Designing a minibinder against a bacterial DNA polymerase beta subunit

This site mixes exposed hydrophobic side chains with clusters of acids and arginines. A binder has to cover the oily patches without leaving charged groups or loop backbone buried and unpaired.

The target is a bacterial DNA polymerase beta subunit, possibly a single domain of it: MGAMAFQDVPMAVEISSTLPDNLALERFCRRHHIVRLSVFGSAAREEIQPQSDVDFLVEYEAGHRHSLVALQQMEDELSELCGGRKVDLVNPRYLNPRLRDRILAEARLQYAEG

The starting design is a helical minibinder of 83 residues: MEELAKKLKELVKDDADVDEIFEKFMDMLFEDEEYLDQDEDKAEKIVRLLFKIIEEKKGKEDEGTREIKLNVMRRLVRYFFRQ

Co-folded model of the target and the binder:
């Protein structure tokens, strides 16, 4: 009966469904000038646990910058949208170059403008 | 470590704000391959050194703002040094 952890059981679906829905995420991204937002890490690999952190890759409008303080505020806001989970907003530019391609390949798109 | 401190001080000599300094710092890390294989403890020391140099030149902010900025810097640099 290990099937509860690794098959299409309601519990696994419910954990995945705690990520923000498209409307809430769209409003967040538009408010903060985000053009593309993806999950990577455990969330992208469907290994997320209750209260797991959620790692996001973020791309902003060209020329738009956020202060370090604004980044923390954005993470706090997105955390509320993710059921209180801690979130990290990571610009792909700051990823370790040796790992970047692997991380980008596993990333799952959540929002893109257009 | 002393060589790194000189490089970090050159970054801070500009009139750029803290956010721009951090962006240039990340660029510096990407240009020098010797940083890519360093562990998380070294990353922490580097970030704290940068923050200290920034405060020596620009002054300290209130404790809450300092902690927020330091924590964000640590998180972002961690992804550069990821195991």
């Amino acid at each position: 009966m290990g099937a509860m952890a690794f098959q299409d059981v309601p519990m696994a679906v419910e954990i995945s469904s705690t990520l923000p829905d498209n409307l809430a995420l769209e409003r967040f991204c538009r408010r903060h000038h985000i053009v593309r937002l993806s999950v990577f890490g455990s969330a992208a690999r469907e290994e997320i646990q209750p209260q797991s952190d959620v790692d996001f890759l973020v791309e902003y409008e060209a020329g738009h910058r956020h202060s370090l303080v604004a980044l923390q505020q954005m993470e706090d806001e997105l955390s509320e949208l993710c059921g209180g989970r801690k979130v990290d907003l990571v610009n792909p530019r700051y990823l370790n170059p040796r790992l970047r391609d692997r991380i980008l390949a596993e990333a799952r798109l959540q929002y893109a403008e257009g | 470590m002393e060589e790194l401190a000189k490089k970090l001080k050159e970054l801070v000599k500009d009139d750029a704000d803290v956010d721009e300094i951090f962006e240039k710092f990340m660029d510096m890390l990407f240009e020098d391959e010797e940083y890519l294989d360093q562990d998380e403890d070294k990353a922490e020391k580097i970030v704290r050194l940068l923050f200290k140099i920034i405060e020596e030149k620009k002054g300290k902010e209130d404790e809450g703002t300092r902690e927020i900025k330091l924590n964000v810097m640590r998180r972002l640099v961690r992804y550069f040094f990821r195991q």

All structures and outcomes here come from computation, not from measurement. Mutations are always in the binder, and each variant is compared with the baseline, the best design so far.

Q: What is the predicted effect of M73E/R82A on binding?

A: Strongly negative. No reliable pose emerges. Binder M73, in helix 4, lay against target L68, while loop residue R82 only grazed target N96 and L99. A charge beside leucine may be costly, but neither mutation is tested alone. The starting design remains the baseline.

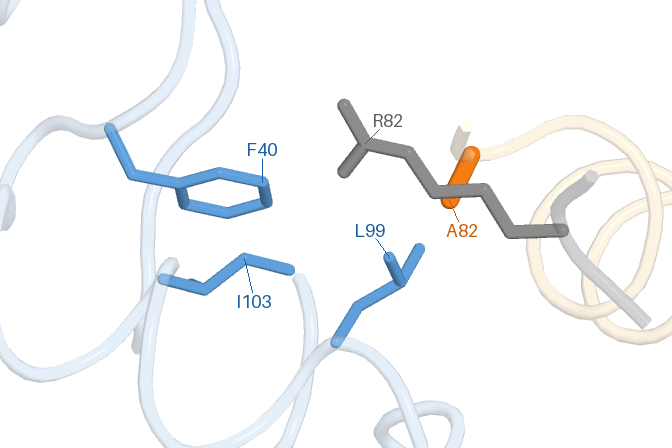
R82A near target F40, L99 and I103, with the old side chain gray, the new one orange and target residues blue. Here and below, any dashes link polar atoms that lie close in one sampled model; only those that persist from model to model count as bonds in the text.

Q: Should E23Y/R75S be considered a gain-of-binding variant?

A: No, predicted binding is about unchanged. In helix 2, tyrosine trades salt bridges to target R65 and R93 for packing on R65 and a hydrogen bond to the H66 backbone. In helix 4, serine gives up bonds to target Q72, E75 and D88. A new bridge from binder D27 to target R65 may partly compensate. The baseline stays.

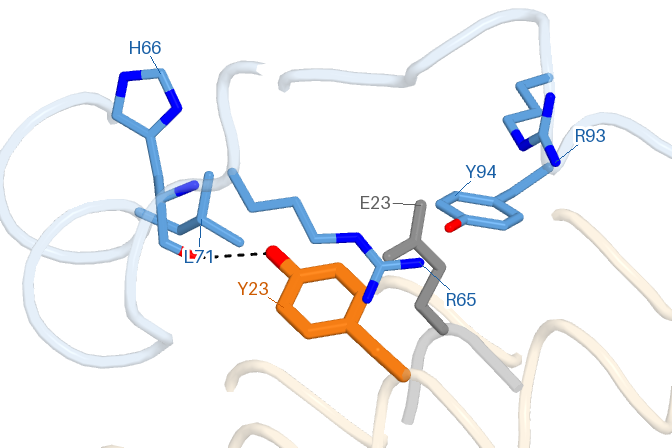
E23Y with target R65, H66, R93 and Y94.

Q: Is V72Y/R82W a predicted upgrade over the baseline?

A: No, it is a sideways move. Binder Y72 keeps valine's contacts and adds hydrogen bonds to target E75 and the L89 backbone, while W82 rests on target F40 and I103. Binder M73 leaves target L68. The added contacts bring no net gain, and neither mutation is kept.

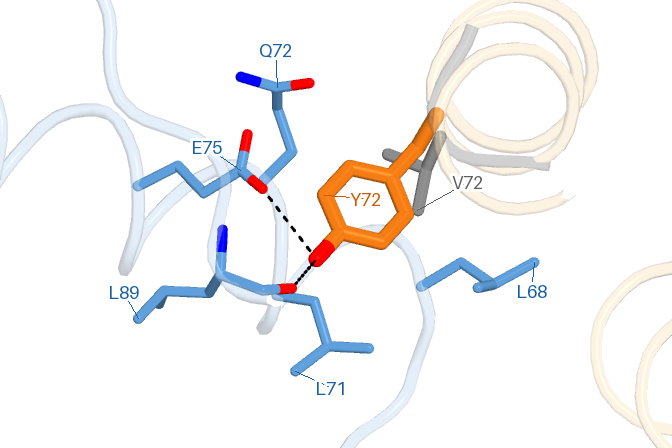
V72Y with target L68, L71, Q72, E75 and L89.

Q: How does T65S affect predicted binding?

A: It is neutral. Both side chains merely brush target V69 from helix 4, so the missing methyl probably matters little. Threonine stays.

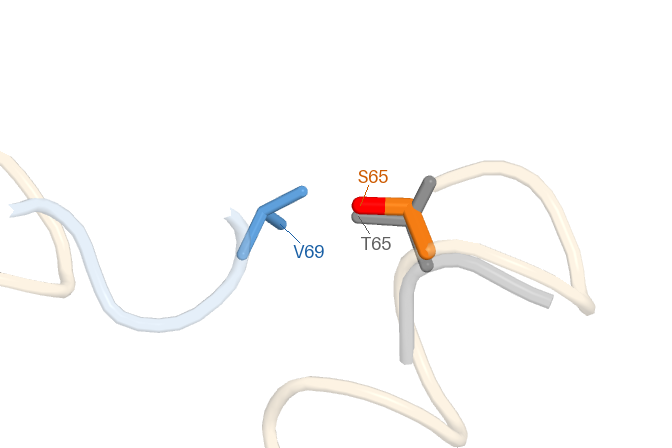
T65S beside target V69.

Q: Is D19S/L76E expected to gain binding?

A: No, it comes out about level and is set aside. Binder D19, in helix 2, touched target S67 and hydrogen-bonded to the L68 backbone; serine lies against target R65 instead. Binder position 76 hardly reaches target L71 and L89 before or after, which may be why a charge is tolerated.

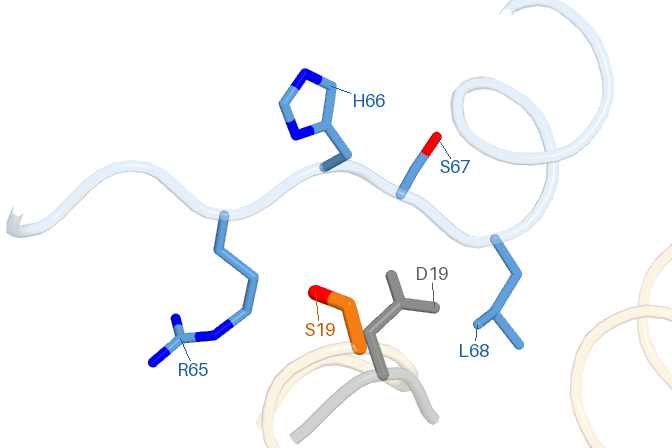
D19S with target R65, H66, S67 and L68.

Q: Does L36N/Q38P/N71Q improve on the baseline?

A: Yes, it is a predicted upgrade and becomes the baseline. The pose shifts. Binder loop residue 36 keeps its contact with target P97 but leaves R98, Q71 grazes target Q72, and position 38 still has no steady partner. Binder D27 and D37 gain hydrogen bonds to target Y94 and N96, respectively. The credit cannot be divided among the mutations.

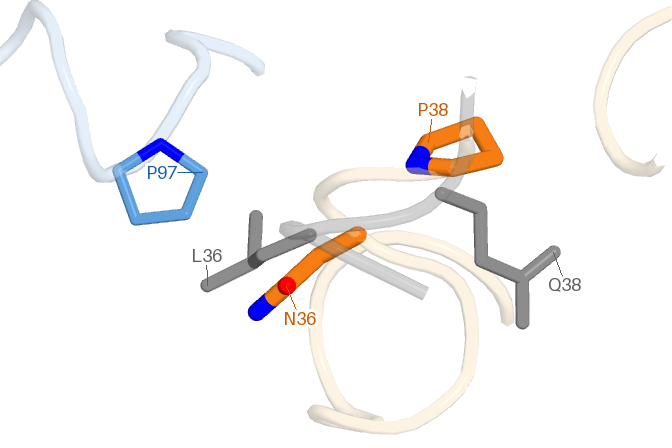
L36N and Q38P near target P97, with the old binder laid onto the new pose.

Q: What does E23V/M26V/Y79R do to predicted binding?

A: The effect is strongly negative, with no dependable pose. Binder E23 paired with target R65, M26 lay on target Y94, and Y79, in helix 4, covered target V90 and Y94. Losing a salt bridge and much of the cover for Y94 together may be too much. The variant is dropped.

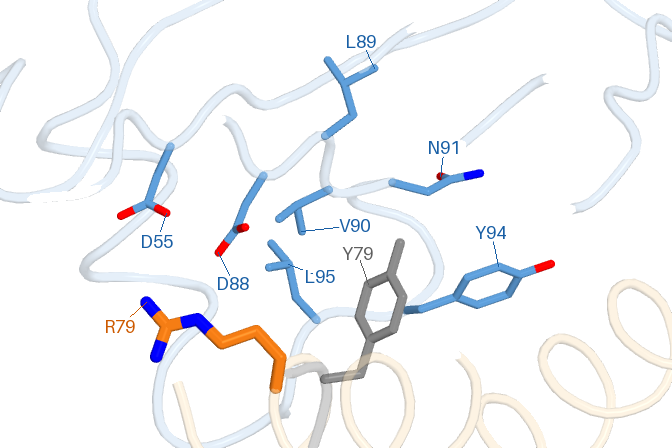
Y79R near target D88, V90 and Y94, with the variant laid onto the earlier design's pose.

Q: Does F30G/R48S count as a gain-of-binding variant?

A: Yes, it is predicted to gain binding and takes over as baseline. Binder F30, in helix 2, rested on target Y94 and L95; glycine just grazes P97. Backbone hydrogen bonds appear from binder N36 to target N96 and R98, and from binder Y79 to target N96. Removing the ring may let the backbones approach, though R48S, away from the interface, could also contribute.

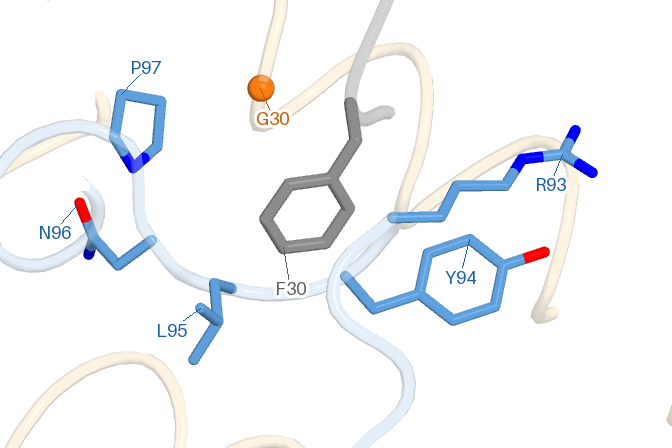
F30G beside target R93 through P97.

Q: Is D27N/E67L an upgrade in predicted binding?

A: No, it is a downgrade and is discarded. In helix 2, neutral asparagine loses the salt bridge to target R93 and settles against Y94. In helix 4, leucine loses glutamate's contact with target V69. New salt bridges elsewhere do not make up the difference.

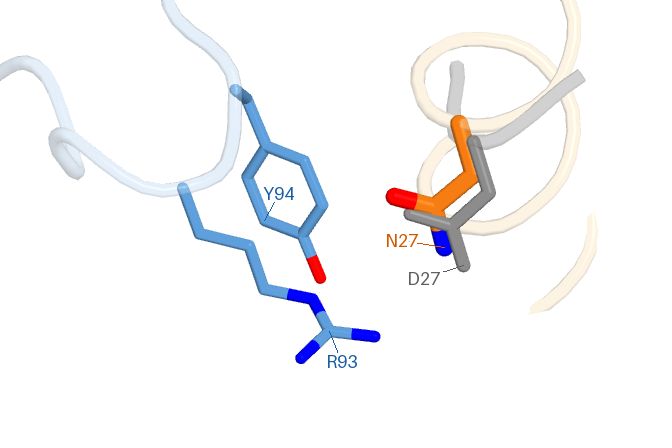
D27N with target R93 and Y94.

Q: What effect is D27Y predicted to have?

A: A negative one. Tyrosine gives up the bridge to target R93 and scarcely reaches Y94, and binder R82 loses a backbone bond to target R98. This single mutation suggests that aspartate's pairing with R93 is valuable, and D27 stays.

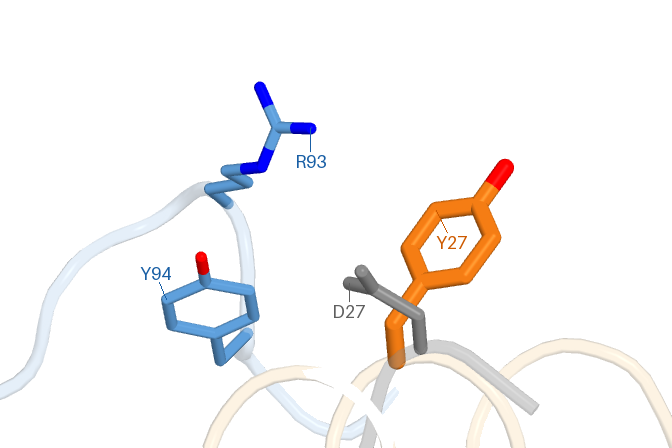
D27Y with target R93 and Y94.

Q: Should V47L be expected to gain binding?

A: Yes, it gains in the prediction and is carried forward. Neither residue at this helix 3 position steadily touches the target, yet binder Q71 gains a hydrogen bond to the target L68 backbone and binder R78 a bridge to target D53. The effect seems indirect, perhaps through packing within the binder.

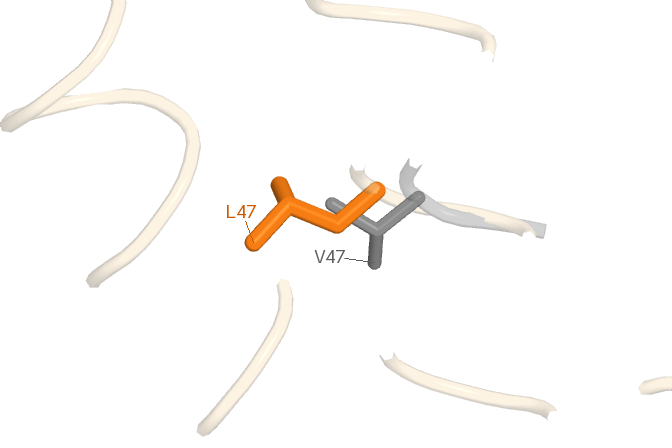
V47L, with no target residue close enough to draw.

Q: Is D27E/K58H/E67I a step up from the baseline?

A: No, it is a large predicted downgrade, without a trustworthy pose, and is dropped. Of the replaced binder residues, only D27 had a steady partner, target R93. Glutamate keeps the charge but lengthens the reach, so geometry may matter, although the other mutations could be responsible.

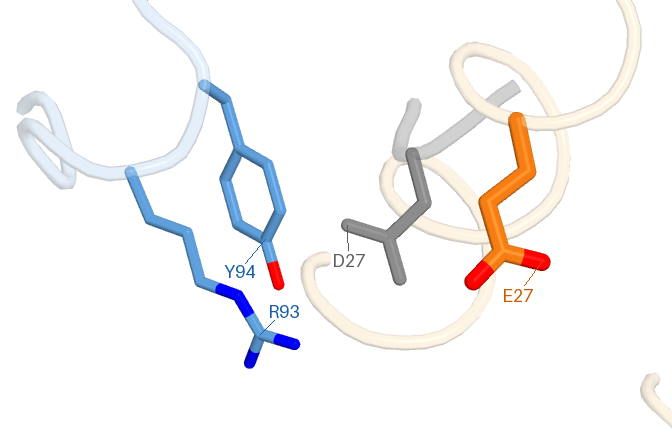
D27E with target R93 and Y94.

Q: What is the expected effect of F22K/N36G?

A: Strongly negative, again with no credible pose. Binder F22, in helix 2, covered target L68, a poor partner for lysine's charge. Binder N36 held target N96, P97 and R98, and glycine may loosen that loop. Neither mutation is kept.

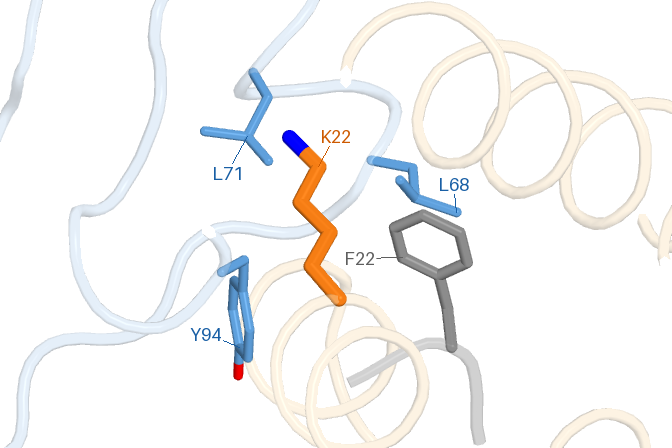
F22K near target L68, L71 and Y94, with the variant laid onto the earlier design's pose.

Q: Is E23Q/D37N a gain-of-binding variant?

A: No, it is predicted to lose binding. Binder Q23 still touches target Y94 but cannot form the salt bridge to R65, while loop residue 37 stays against target R98. Removing negative charge near these arginines is a plausible cause. Both acids stay.

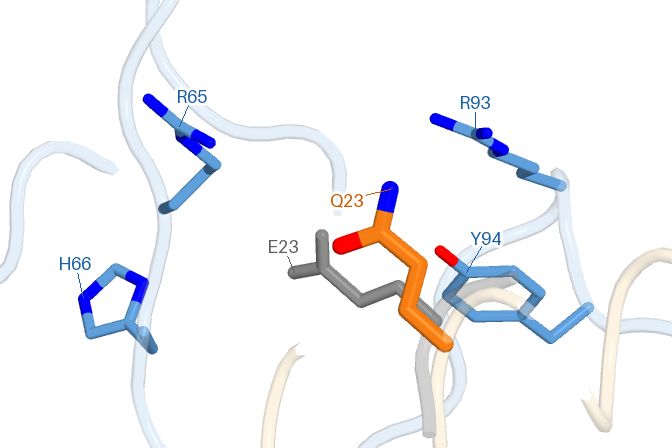
E23Q with target R65, H66, R93 and Y94.

Q: Does G30Y/Y79Q/R82M upgrade the baseline?

A: No, predicted binding falls sharply, so the baseline holds. The pose shifts, with binder Y30 against target R93 and P97. Binder Q79 exchanges contacts with target Y94, L95 and N96 for a hydrogen bond to D88. Binder R82 had come to bridge target D55 and D88 and lie on F40 and L99; uncharged methionine only brushes L99.

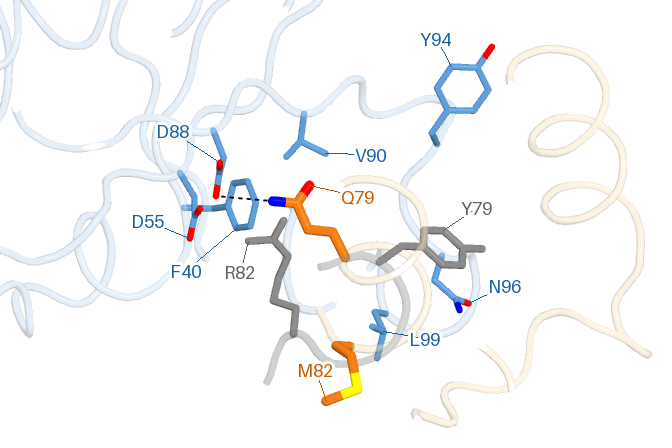
R82M and Y79Q with target F40, D55, D88, Y94, N96 and L99.

Q: How does D15G/Q71I change predicted binding?

A: Positively, and it becomes the baseline. In helix 4, isoleucine gives up a hydrogen bond to the target L68 backbone but nestles against L68, V69 and Q72. Better hydrophobic cover is a likely reason, though D15G, in a loop away from the target, is not tested separately.

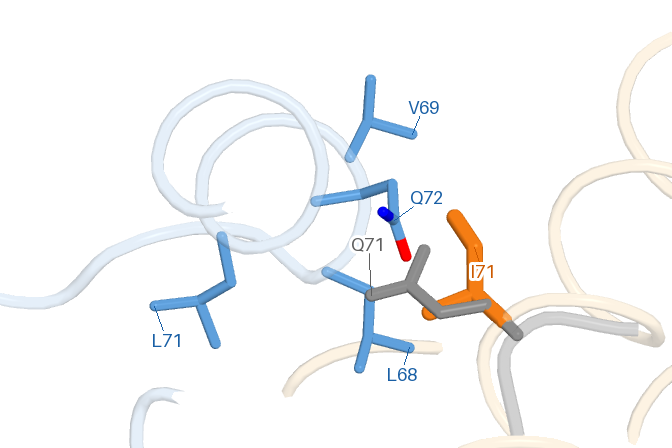
Q71I with target L68, V69, L71 and Q72.

Q: Would G30F/N36L/L47V be expected to gain binding?

A: No, it loses heavily in the prediction and is rejected. These mutations restore starting residues. Binder F30 returns to target Y94 and L95, and V47 makes no steady contact, but binder L36 and Y79 lack the backbone bonds to the target's N96 region. This fits the idea that bulk here obstructs backbone pairing.

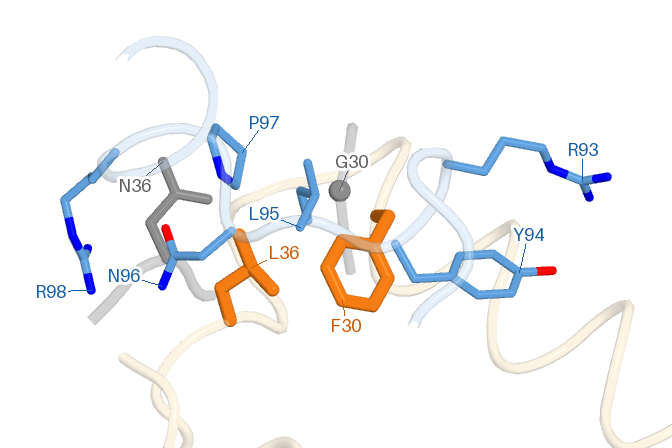
N36L and G30F with target R93 through R98.

Q: Is E67V/Y79V/R82K a predicted upgrade?

A: No, it is a large downgrade, and the baseline stands. Binder V67 loses only a glancing contact, but V79 no longer reaches target L95 or N96. Binder K82 bridges target D53, D55 and D88, yet lacks arginine's packing on F40 and L99. Backbone bonds to target N96, R98 and R102 vanish, so charge pairing alone appears insufficient.

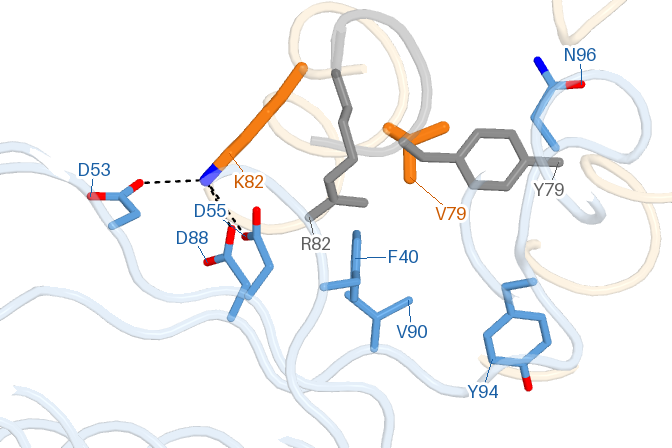
R82K and Y79V with target F40, D53, D55, D88, Y94 and N96.

The best design overall is the D15G/Q71I variant, which has a confidently modelled interface and is predicted to bind far better than the start. It carries D15G/F30G/L36N/Q38P/V47L/R48S/N71I: MEELAKKLKELVKDGADVDEIFEKFMDMLGEDEEYNDPDEDKAEKILSLLFKIIEEKKGKEDEGTREIKLIVMRRLVRYFFRQ

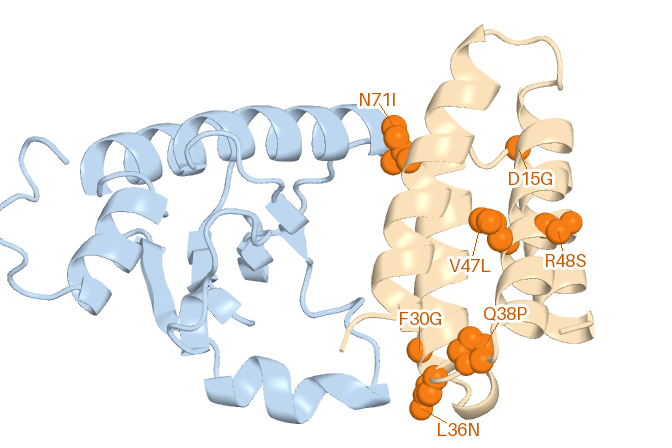
The final complex, with the target pale blue, the binder pale orange and side chains that differ from the start as orange spheres.

The predictions favor hydrophobic cover for target L68 and V69, supplied by binder F22, I68 and I71, and for target Y94 and L95, supplied by binder M26 and Y79. They favor acids facing the target's arginines, especially binder D27 opposite R93, supported by E23 and D37. Binder R75, R78 and R82 answer the acidic patch of target E75, D88 and D55.

They also favor backbone hydrogen bonds to target N96, R98 and R102, seen with glycine at binder position 30, asparagine at 36 and tyrosine at 79. Leucine at binder position 47 helps from outside the interface. On this evidence, avoid replacing binder D27 or Y79, restoring bulk at 30 or placing charged side chains against target L68, bearing in mind that most of these mutations are tested only in combination.